Designing a minibinder against a bacterial URO-D domain protein

The surface covered by the binder combines hydrophobic strands, a neighboring helix with both nonpolar and charged side chains, and several loops. It belongs to a bacterial protein containing a uroporphyrinogen decarboxylase (URO-D) domain. All structures here are computed rather than measured, so read every effect on binding as a prediction.

The target sequence: MGFKTSLMISPEDTREFILPGHKLMAEISHDAGRPYLLHSCGQLELIMDDLIDDIGIDARHSFEDNIEDVVTAHKKYGHRVAHLGGIDMDFICRATESEIRERVRYTLGECMPSGGYCLGTGNSVANYIPLDNYLVMLDEGRKFSL

The starting binder, 65 residues long: MSWFDRLFARLRRSDGDEIVEVPGLLFLVFRRDGQTVVFVLPVDEDDEEGRAQFRAAVERLRRRS

Predicted starting complex, target first:
């Protein structure tokens, strides 16, 4: 189970008004033997300890390069939560093949040794996705060796 | 043991490439030289075209092996 959150209010207001609902949903998911995944397009740094320790999220999905780098987040939190995605969709749309391959090697090289990382785009996959560029990402990922 | 711990344990035990479908997400597993790389593709549960496009992309990659 997952949800989408944007941190548009203070951390204190988020803790008071938003997080209790997520805690209940996470408890329901865990009681059913299922993970609770957070899909977020915001800067969550100020509440990450609450999300992991109090709410009990199992994974975090979506990383926009203009907000937070998945490599940085995984170094900081990857031993406590899984990270999914982290390759910005806008980057995939605009980059050359060699730029995509370099980004994939960098991201996997930094995130894969500790485990708990799944490579992918940070947000939305739509019918207009540039498939050839997406396949470059998959091709480099499947060839990667530490 | 979390669901992701169980998933990753299962993926480590498998010998071949694998697609794991869950509501809202597809996981694609590639195994090479004793290493496993897992991809995630967020898809809507009702987006059968997106899922078909992803499966076709995976088949294309497998033929390149």
């Amino acid at each position: 189970m997952g949800f989408k959150t944007s941190l548009m209010i203070s951390p204190e207001d988020t803790r008071e008004f938003i997080l209790p609902g997520h805690k209940l949903m996470a408890e329901i998911s865990h009681d059913a033997g299922r993970p609770y995944l957070l899909h977020s397009c915001g800067q969550l740094e100020l509440i990450m300890d609450d999300l992991i320790d109090d709410i009990g999220i199992d994974a975090r999905h979506s990383f926009e390069d203009n907000i937070e780098d998945v490599v940085t987040a995984h170094k900081k939190y990857g031993h406590r939560v899984a990270h999914l995605g982290g390759i910005d969709m806008d980057f995939i749309c605009r980059a050359t093949e060699s730029e995509i391959r370099e980004r994939v090697r960098y991201t996997l090289g930094e995130c894969m040794p500790s485990g708990g990382y799944c490579l992918g785009t940070g947000n939305s996959v739509a019918n207009y996705i540039p498939l050839d560029n997406y396949l470059v990402m998959l091709d480099e990922g499947r060839k990667f060796s530490l | 043991m979390s669901w992701f711990d169980r998933l990753f344990a299962r993926l480590r035990r498998s010998d071949g490439d694998e697609i794991v479908e869950v509501p809202g997400l597809l996981f694609l597993v590639f195994r090479r030289d004793g290493q496993t790389v897992v991809f995630v593709l967020p898809v809507d549960e009702d987006d059968e075209e997106g899922r078909a496009q992803f499966r076709a992309a995976v088949e294309r990659l497998r033929r390149r092996s």

The binder's third strand pairs with the target's backbone at Leu119. Its first helix lies over the target's Pro35, Leu37 and Leu84, and its second follows the target helix bearing Asp132, Leu135 and Leu138. Each mutant is built on the running best, initially the starting binder, and compared with it. Replacements always refer to the binder.

Mutant 1 changes arginine 60 to lysine. The arginine, in the second helix, forms a salt bridge with the target's Asp132 and rests on Leu135. I'd call this replacement neutral for predicted binding. Lysine keeps both interactions, suggesting that either long, positive side chain will serve. Arginine stays.

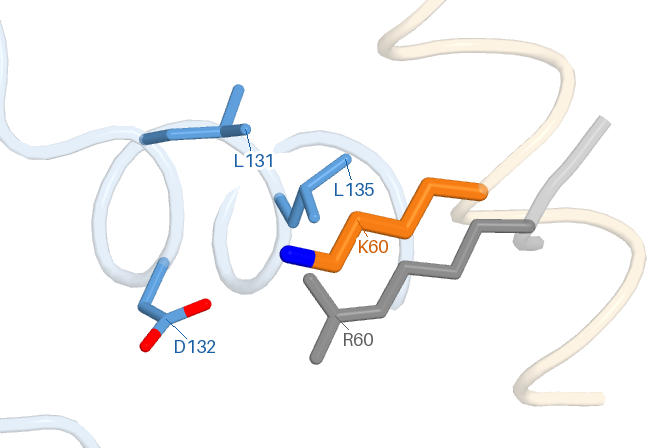
Arginine 60 to lysine beside the target's Leu131, Asp132 and Leu135, with the old side chain gray, the new one orange and target residues blue, as in all the close-ups. Here and below, any dashes link polar atoms that lie close in one sampled model; some don't hold up in repeat predictions, and the text doesn't count them.

Mutant 2 changes glutamine 53 to arginine. The glutamine, also in the second helix, only grazes the target's Asn127. With arginine in place, the binder is predicted to bind better. The longer side chain hydrogen-bonds to the backbone of the target's Ile129, which may outweigh some packing lost by the first helix. This becomes the running best.

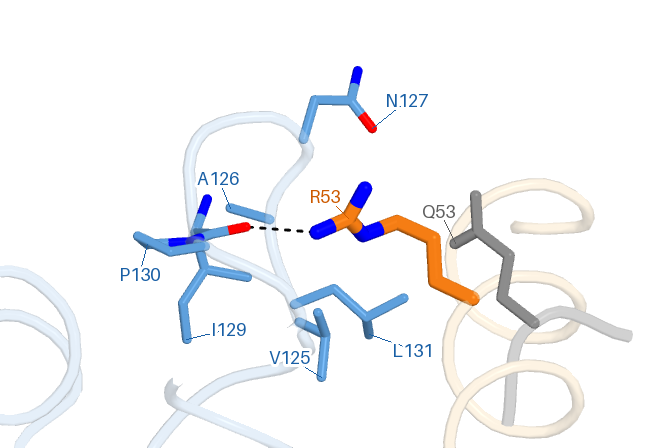
Glutamine 53 to arginine, with the target's Val125 to Asn127 and Ile129 to Leu131.

Mutant 3 changes phenylalanine 39 to tyrosine. This third-strand ring sits against the target's Leu119, Leu138 and Gly141. Given tyrosine, the binder is expected to bind about as well as before. The ring still meets both leucines and trades Gly141 for Met137, so the hydroxyl seems tolerated without adding much. Phenylalanine stays.

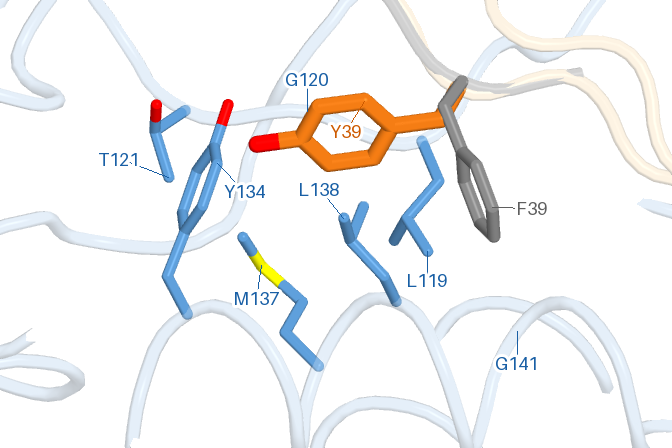
Phenylalanine 39 to tyrosine among the target's Leu119, Met137, Leu138 and Gly141.

Mutant 4 changes phenylalanine 27 to methionine and leucine 61 to arginine. The phenylalanine, in the second strand, covers the target's Leu84 and Cys118, while the leucine, in the second helix, lies against Leu138, Asp139 and Arg142. Against the running best, this variant loses heavily on predicted affinity. It cannot be placed on the target with confidence, so its contacts are unknown. Losing the ring or putting a charge into a packed site could be responsible, and neither replacement is kept.

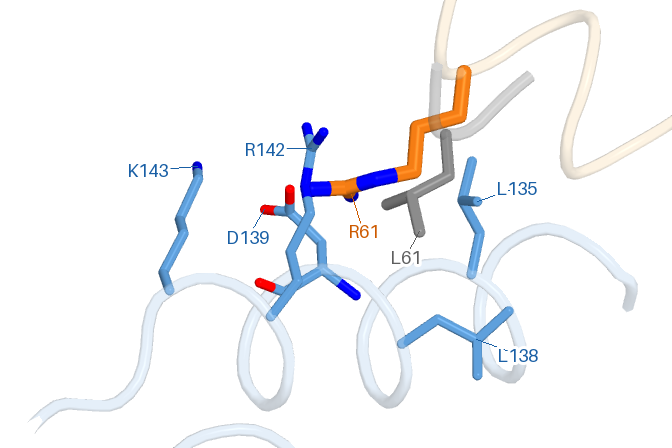
Leucine 61 to arginine near the target's Leu138, Asp139 and Arg142, with the mutant superimposed on the earlier design's pose.

Mutant 5 changes tryptophan 3 to arginine. The tryptophan, in the first helix, leans on the target's Pro35. In the presence of arginine, modelled binding appears enhanced. The new side chain keeps Pro35, reaches His30 and forms a salt bridge with Asp58. Farther away, the binder's Pro42, Asp47 and Ala57 gain contacts with the target's Gly122, Ser124 and Leu135, so the benefit may not be purely local. Arg3 is carried forward.

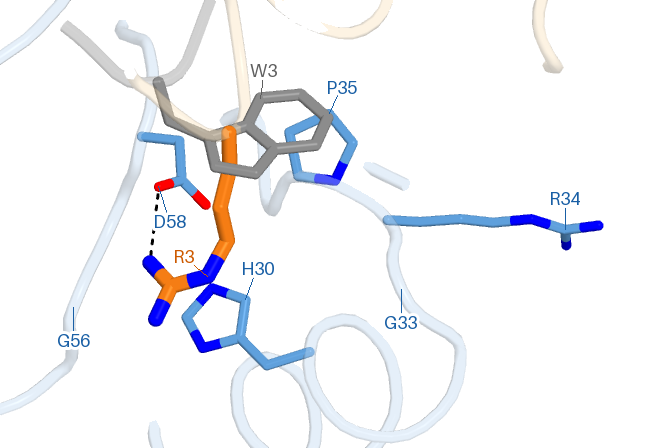
Tryptophan 3 to arginine, with the target's His30, Pro35 and Asp58.

Mutant 6 changes phenylalanine 4 to glutamate. This first-helix ring occupies a patch formed by the target's Leu37, Ala59, Ala82, Leu84 and Cys118. If we introduce glutamate, we see much looser predicted binding. It leaves the patch and merely brushes the target's Gly116, presumably because a carboxylate gains little from a nonpolar surface and is costly to remove from water. Phenylalanine stays.

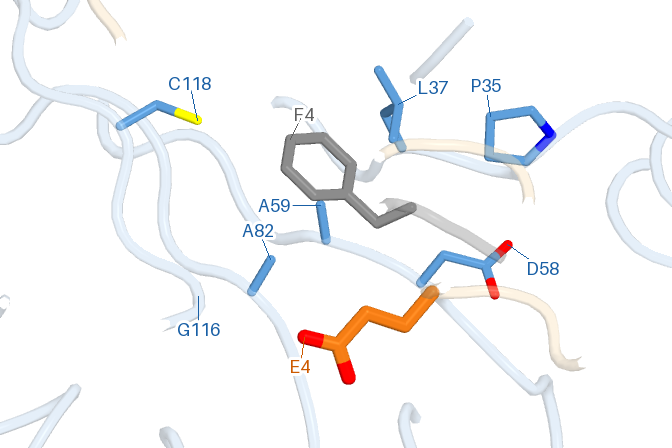
Phenylalanine 4 to glutamate near the target's Leu37, Ala59, Ala82, Gly116 and Cys118.

Mutant 7 changes alanine 57 to histidine. The alanine, in the second helix, nestles against the target's Tyr134 and Leu135. I'd call histidine a heavy loser for predicted binding. It touches Leu131 instead, and the binder's Asp47 and Arg53 lose hydrogen bonds to the target's Ser124 and Val125. The ring is probably too bulky for such closely spaced helices. Alanine stays.

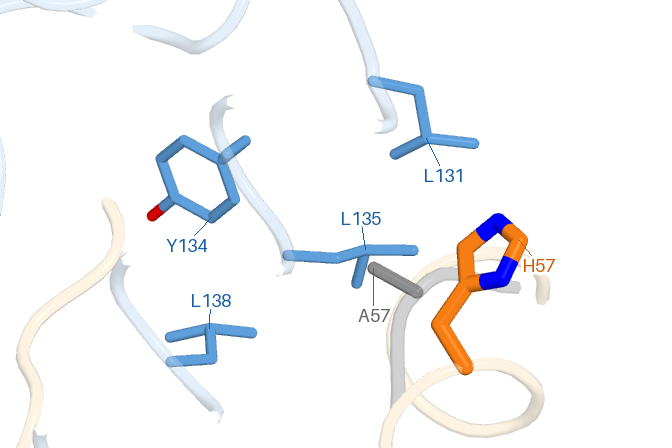
Alanine 57 to histidine facing the target's Leu131, Tyr134, Leu135 and Leu138.

Mutant 8 changes phenylalanine 54 to histidine. The phenylalanine, on the same helix, contacts the target's Tyr134. With histidine in place, the binder is predicted to bind far worse. Histidine still meets Tyr134 and even hydrogen-bonds to it, but the binder's Leu41 and Asp47 lose the target's Val125 and Ser124. The new bond apparently cannot make up for a smaller, more polar ring, so phenylalanine stays.

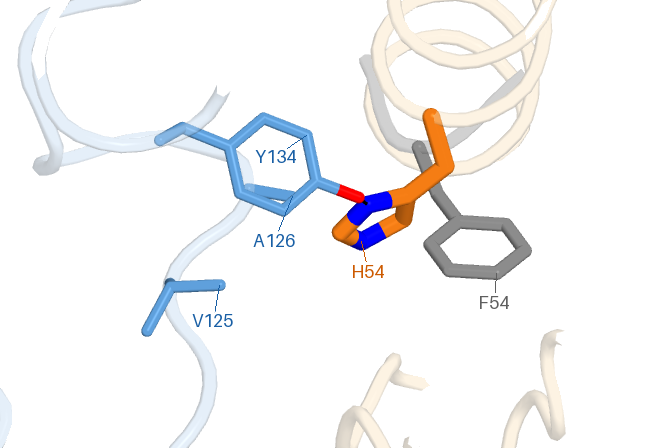
Phenylalanine 54 to histidine, with the target's Val125, Ala126 and Tyr134.

Mutant 9 changes leucine 28 to phenylalanine. This second-strand leucine has no lasting contact with the target. Given phenylalanine, the binder is expected to bind much more weakly. The ring makes no lasting contact either, while the binder's Val37, Pro42 and Leu61 lose interactions. Direct contacts do not explain this, though extra bulk might disturb the binder's own packing. Leucine stays.

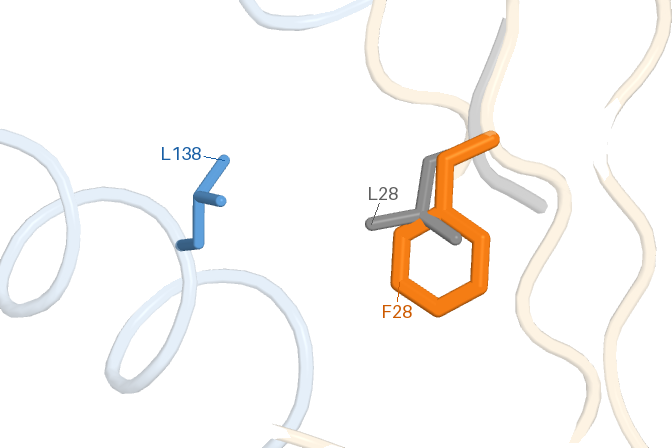
Leucine 28 to phenylalanine, with the target's Leu138.

Mutant 10 changes arginine 3 to asparagine. The arginine spans the target's His30 and Pro35 and pairs with Asp58. Against the running best, this variant loses by a wide margin on computed affinity. Asparagine touches Arg34 and Pro35 and hydrogen-bonds to the Arg34 backbone, but misses His30 and Asp58. A short polar side chain may cover this site poorly. Arginine stays.

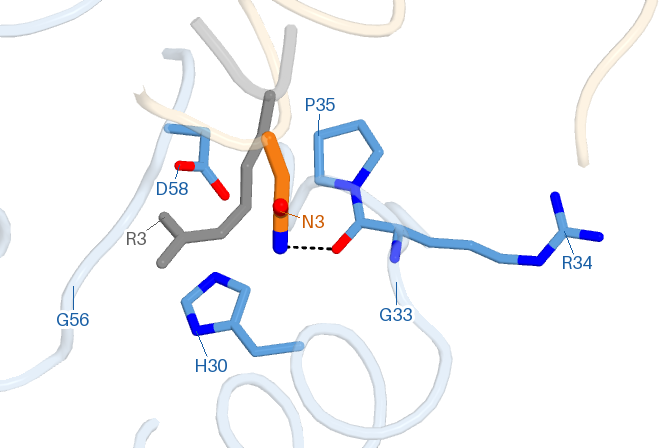
Arginine 3 to asparagine near the target's His30, Arg34, Pro35 and Asp58.

Mutant 11 changes arginine 64 to leucine. The arginine, at the end of the second helix, lies near the like charge of the target's Arg101. In the presence of leucine, modelled binding appears enhanced. Leucine settles on the target's Leu135, and the binder's Ala57 gains contact with Leu131. Added hydrophobic packing, perhaps helped by relief of repulsion, is the likely reason. Leu64 joins the running best.

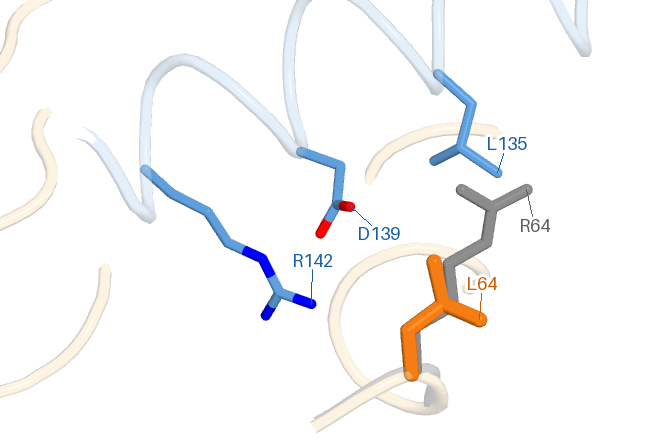
Arginine 64 to leucine, with the target's Leu135, Asp139 and Arg142.

Mutant 12 changes phenylalanine 4 to alanine. The ring still covers the target's patch around Leu37, Leu84 and Cys118. If we introduce alanine, we see looser predicted binding. Its methyl group reaches only Ala82. Together with the glutamate mutant, this suggests that the patch needs nonpolar bulk, and that merely avoiding charge is insufficient. Phenylalanine stays.

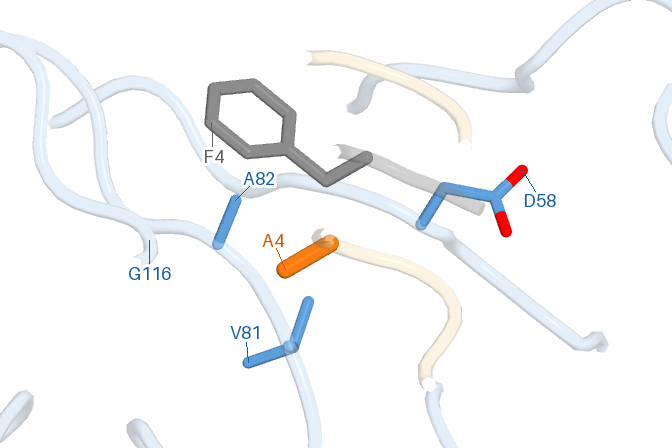
Phenylalanine 4 to alanine near the target's Asp58, Val81, Ala82 and Gly116, with the old binder superimposed on the new pose.

Mutant 13 changes arginine 3 to phenylalanine. The arginine contacts the target's His30, Pro35 and Asp58. I'd call phenylalanine neutral for predicted binding. It keeps only Pro35, so the salt bridge appears dispensable, and a ring against proline may compensate. The contacts do not explain why phenylalanine matches arginine when tryptophan fell short. Arginine stays.

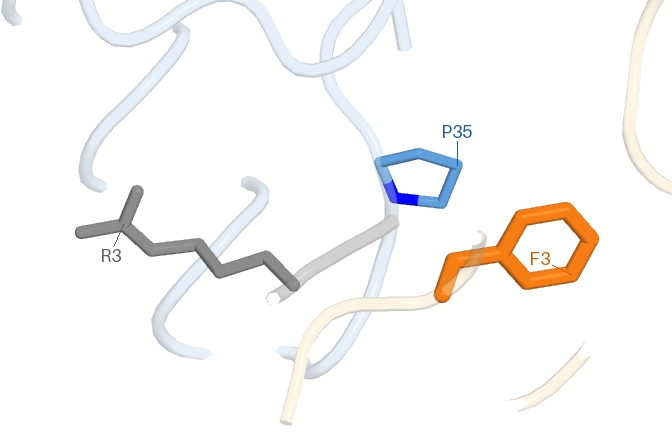
Arginine 3 to phenylalanine beside the target's Pro35, with the old binder superimposed on the new pose.

Mutant 14 changes leucine 41 to valine and alanine 56 to glutamate. The third-strand leucine skims the target's Thr121, Asn123 and Tyr134, while the second-helix alanine has no consistent target contact. With both replacements in place, the binder is predicted to bind better. Valine meets the target's Ser124, and glutamate lies against Leu131. Valine suits strands, and glutamate offers greater reach, but their contributions cannot be separated. Both are carried forward.

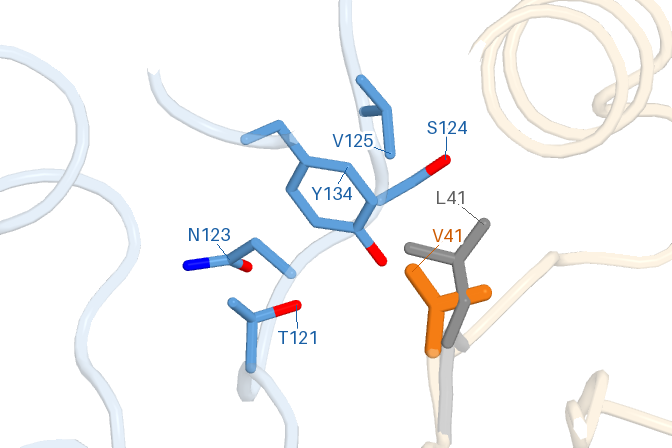
Leucine 41 to valine, with the target's Thr121, Asn123, Ser124, Val125 and Tyr134.

Mutant 15 changes leucine 64 to aspartate. The leucine now rests on the target's Leu135 and Asp139. Given aspartate, the binder is expected to bind far worse. It makes no lasting target contact and may be repelled by Asp139. Since leucine outperforms both charges tried here, nonpolar packing seems to be what counts. Leucine stays.

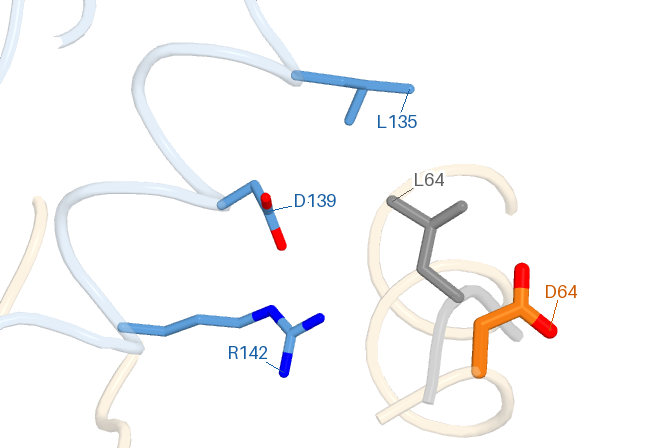
Leucine 64 to aspartate near the target's Leu135, Asp139 and Arg142.

Mutant 16 changes leucine 61 to glycine. The leucine fits among the target's Leu135, Leu138, Asp139 and Arg142. Against the running best, this variant loses heavily on predicted affinity. Glycine retains only a faint contact with Arg142. It probably leaves a gap and may also destabilize the helix. Leucine stays.

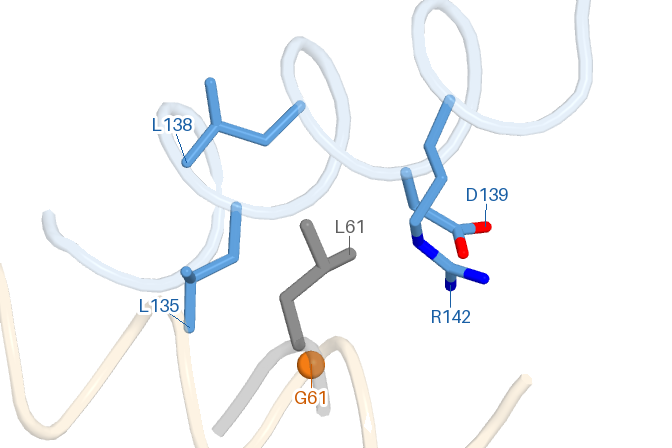
Leucine 61 to glycine facing the target's Leu135, Leu138, Asp139 and Arg142.

Mutant 17 changes glutamine 35 to arginine and aspartate 44 to glutamate. The third-strand glutamine touches the target's Met112 and hydrogen-bonds to the backbone of Phe144 and Leu146, while the aspartate, in a loop, has no regular target contact. In the presence of both, modelled binding appears essentially unaffected. Arginine meets the target's Ser145, glutamate stays clear, and the binder's Arg32 loses hydrogen bonds to the target's Arg142 and Lys143. This edge may tolerate rearrangement, though the replacements could offset each other. Neither is kept.

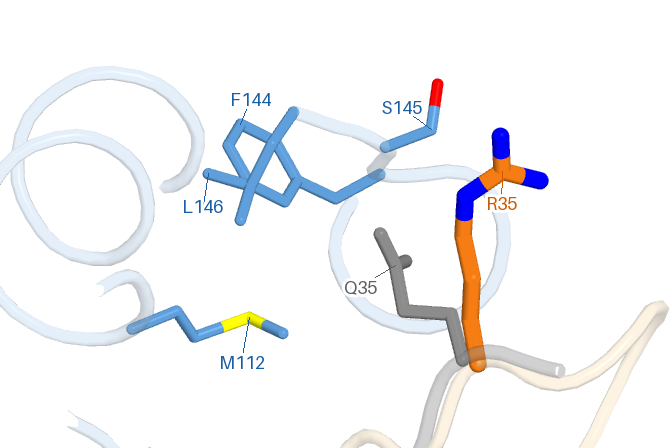
Glutamine 35 to arginine, with the target's Met112, Phe144, Ser145 and Leu146.

The overall best is mutant 14, which carries Arg3, Val41, Arg53, Glu56 and Leu64. It is predicted to bind far better than the starting binder, and its interface is modelled with confidence.

Its sequence: MSRFDRLFARLRRSDGDEIVEVPGLLFLVFRRDGQTVVFVVPVDEDDEEGRARFREAVERLRRLS

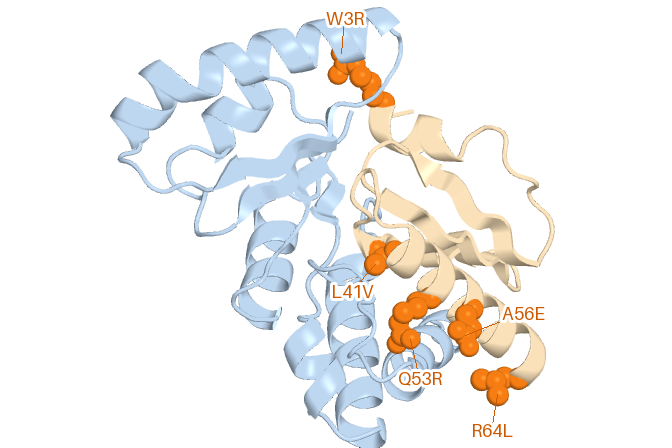
The whole final complex, with the target pale blue, the binder pale orange and side chains that differ from the start shown as orange spheres.

For this target, the predictions favor a binder that pairs its Val38 and Val40 backbone with the target's Leu119, with hydrophobic packing on either side. Binder position 4 needs a large nonpolar side chain for the patch around the target's Leu37 and Leu84, and position 39 accepts phenylalanine or tyrosine. Facing the target's helix, the binder does best with phenylalanine at 54, a small residue at 57, and leucines at 61 and 64.

Around this core, the predictions favor arginine at 53 reaching the target's loop backbone, arginine or lysine at 60 opposite the target's Asp132, arginine or phenylalanine at 3, and Val41 together with Glu56. They argue against charge at 4 or 64, small side chains at 3, 4 or 61, histidine at 54 or 57, and phenylalanine at 28, even though that position makes no lasting target contact in the final design.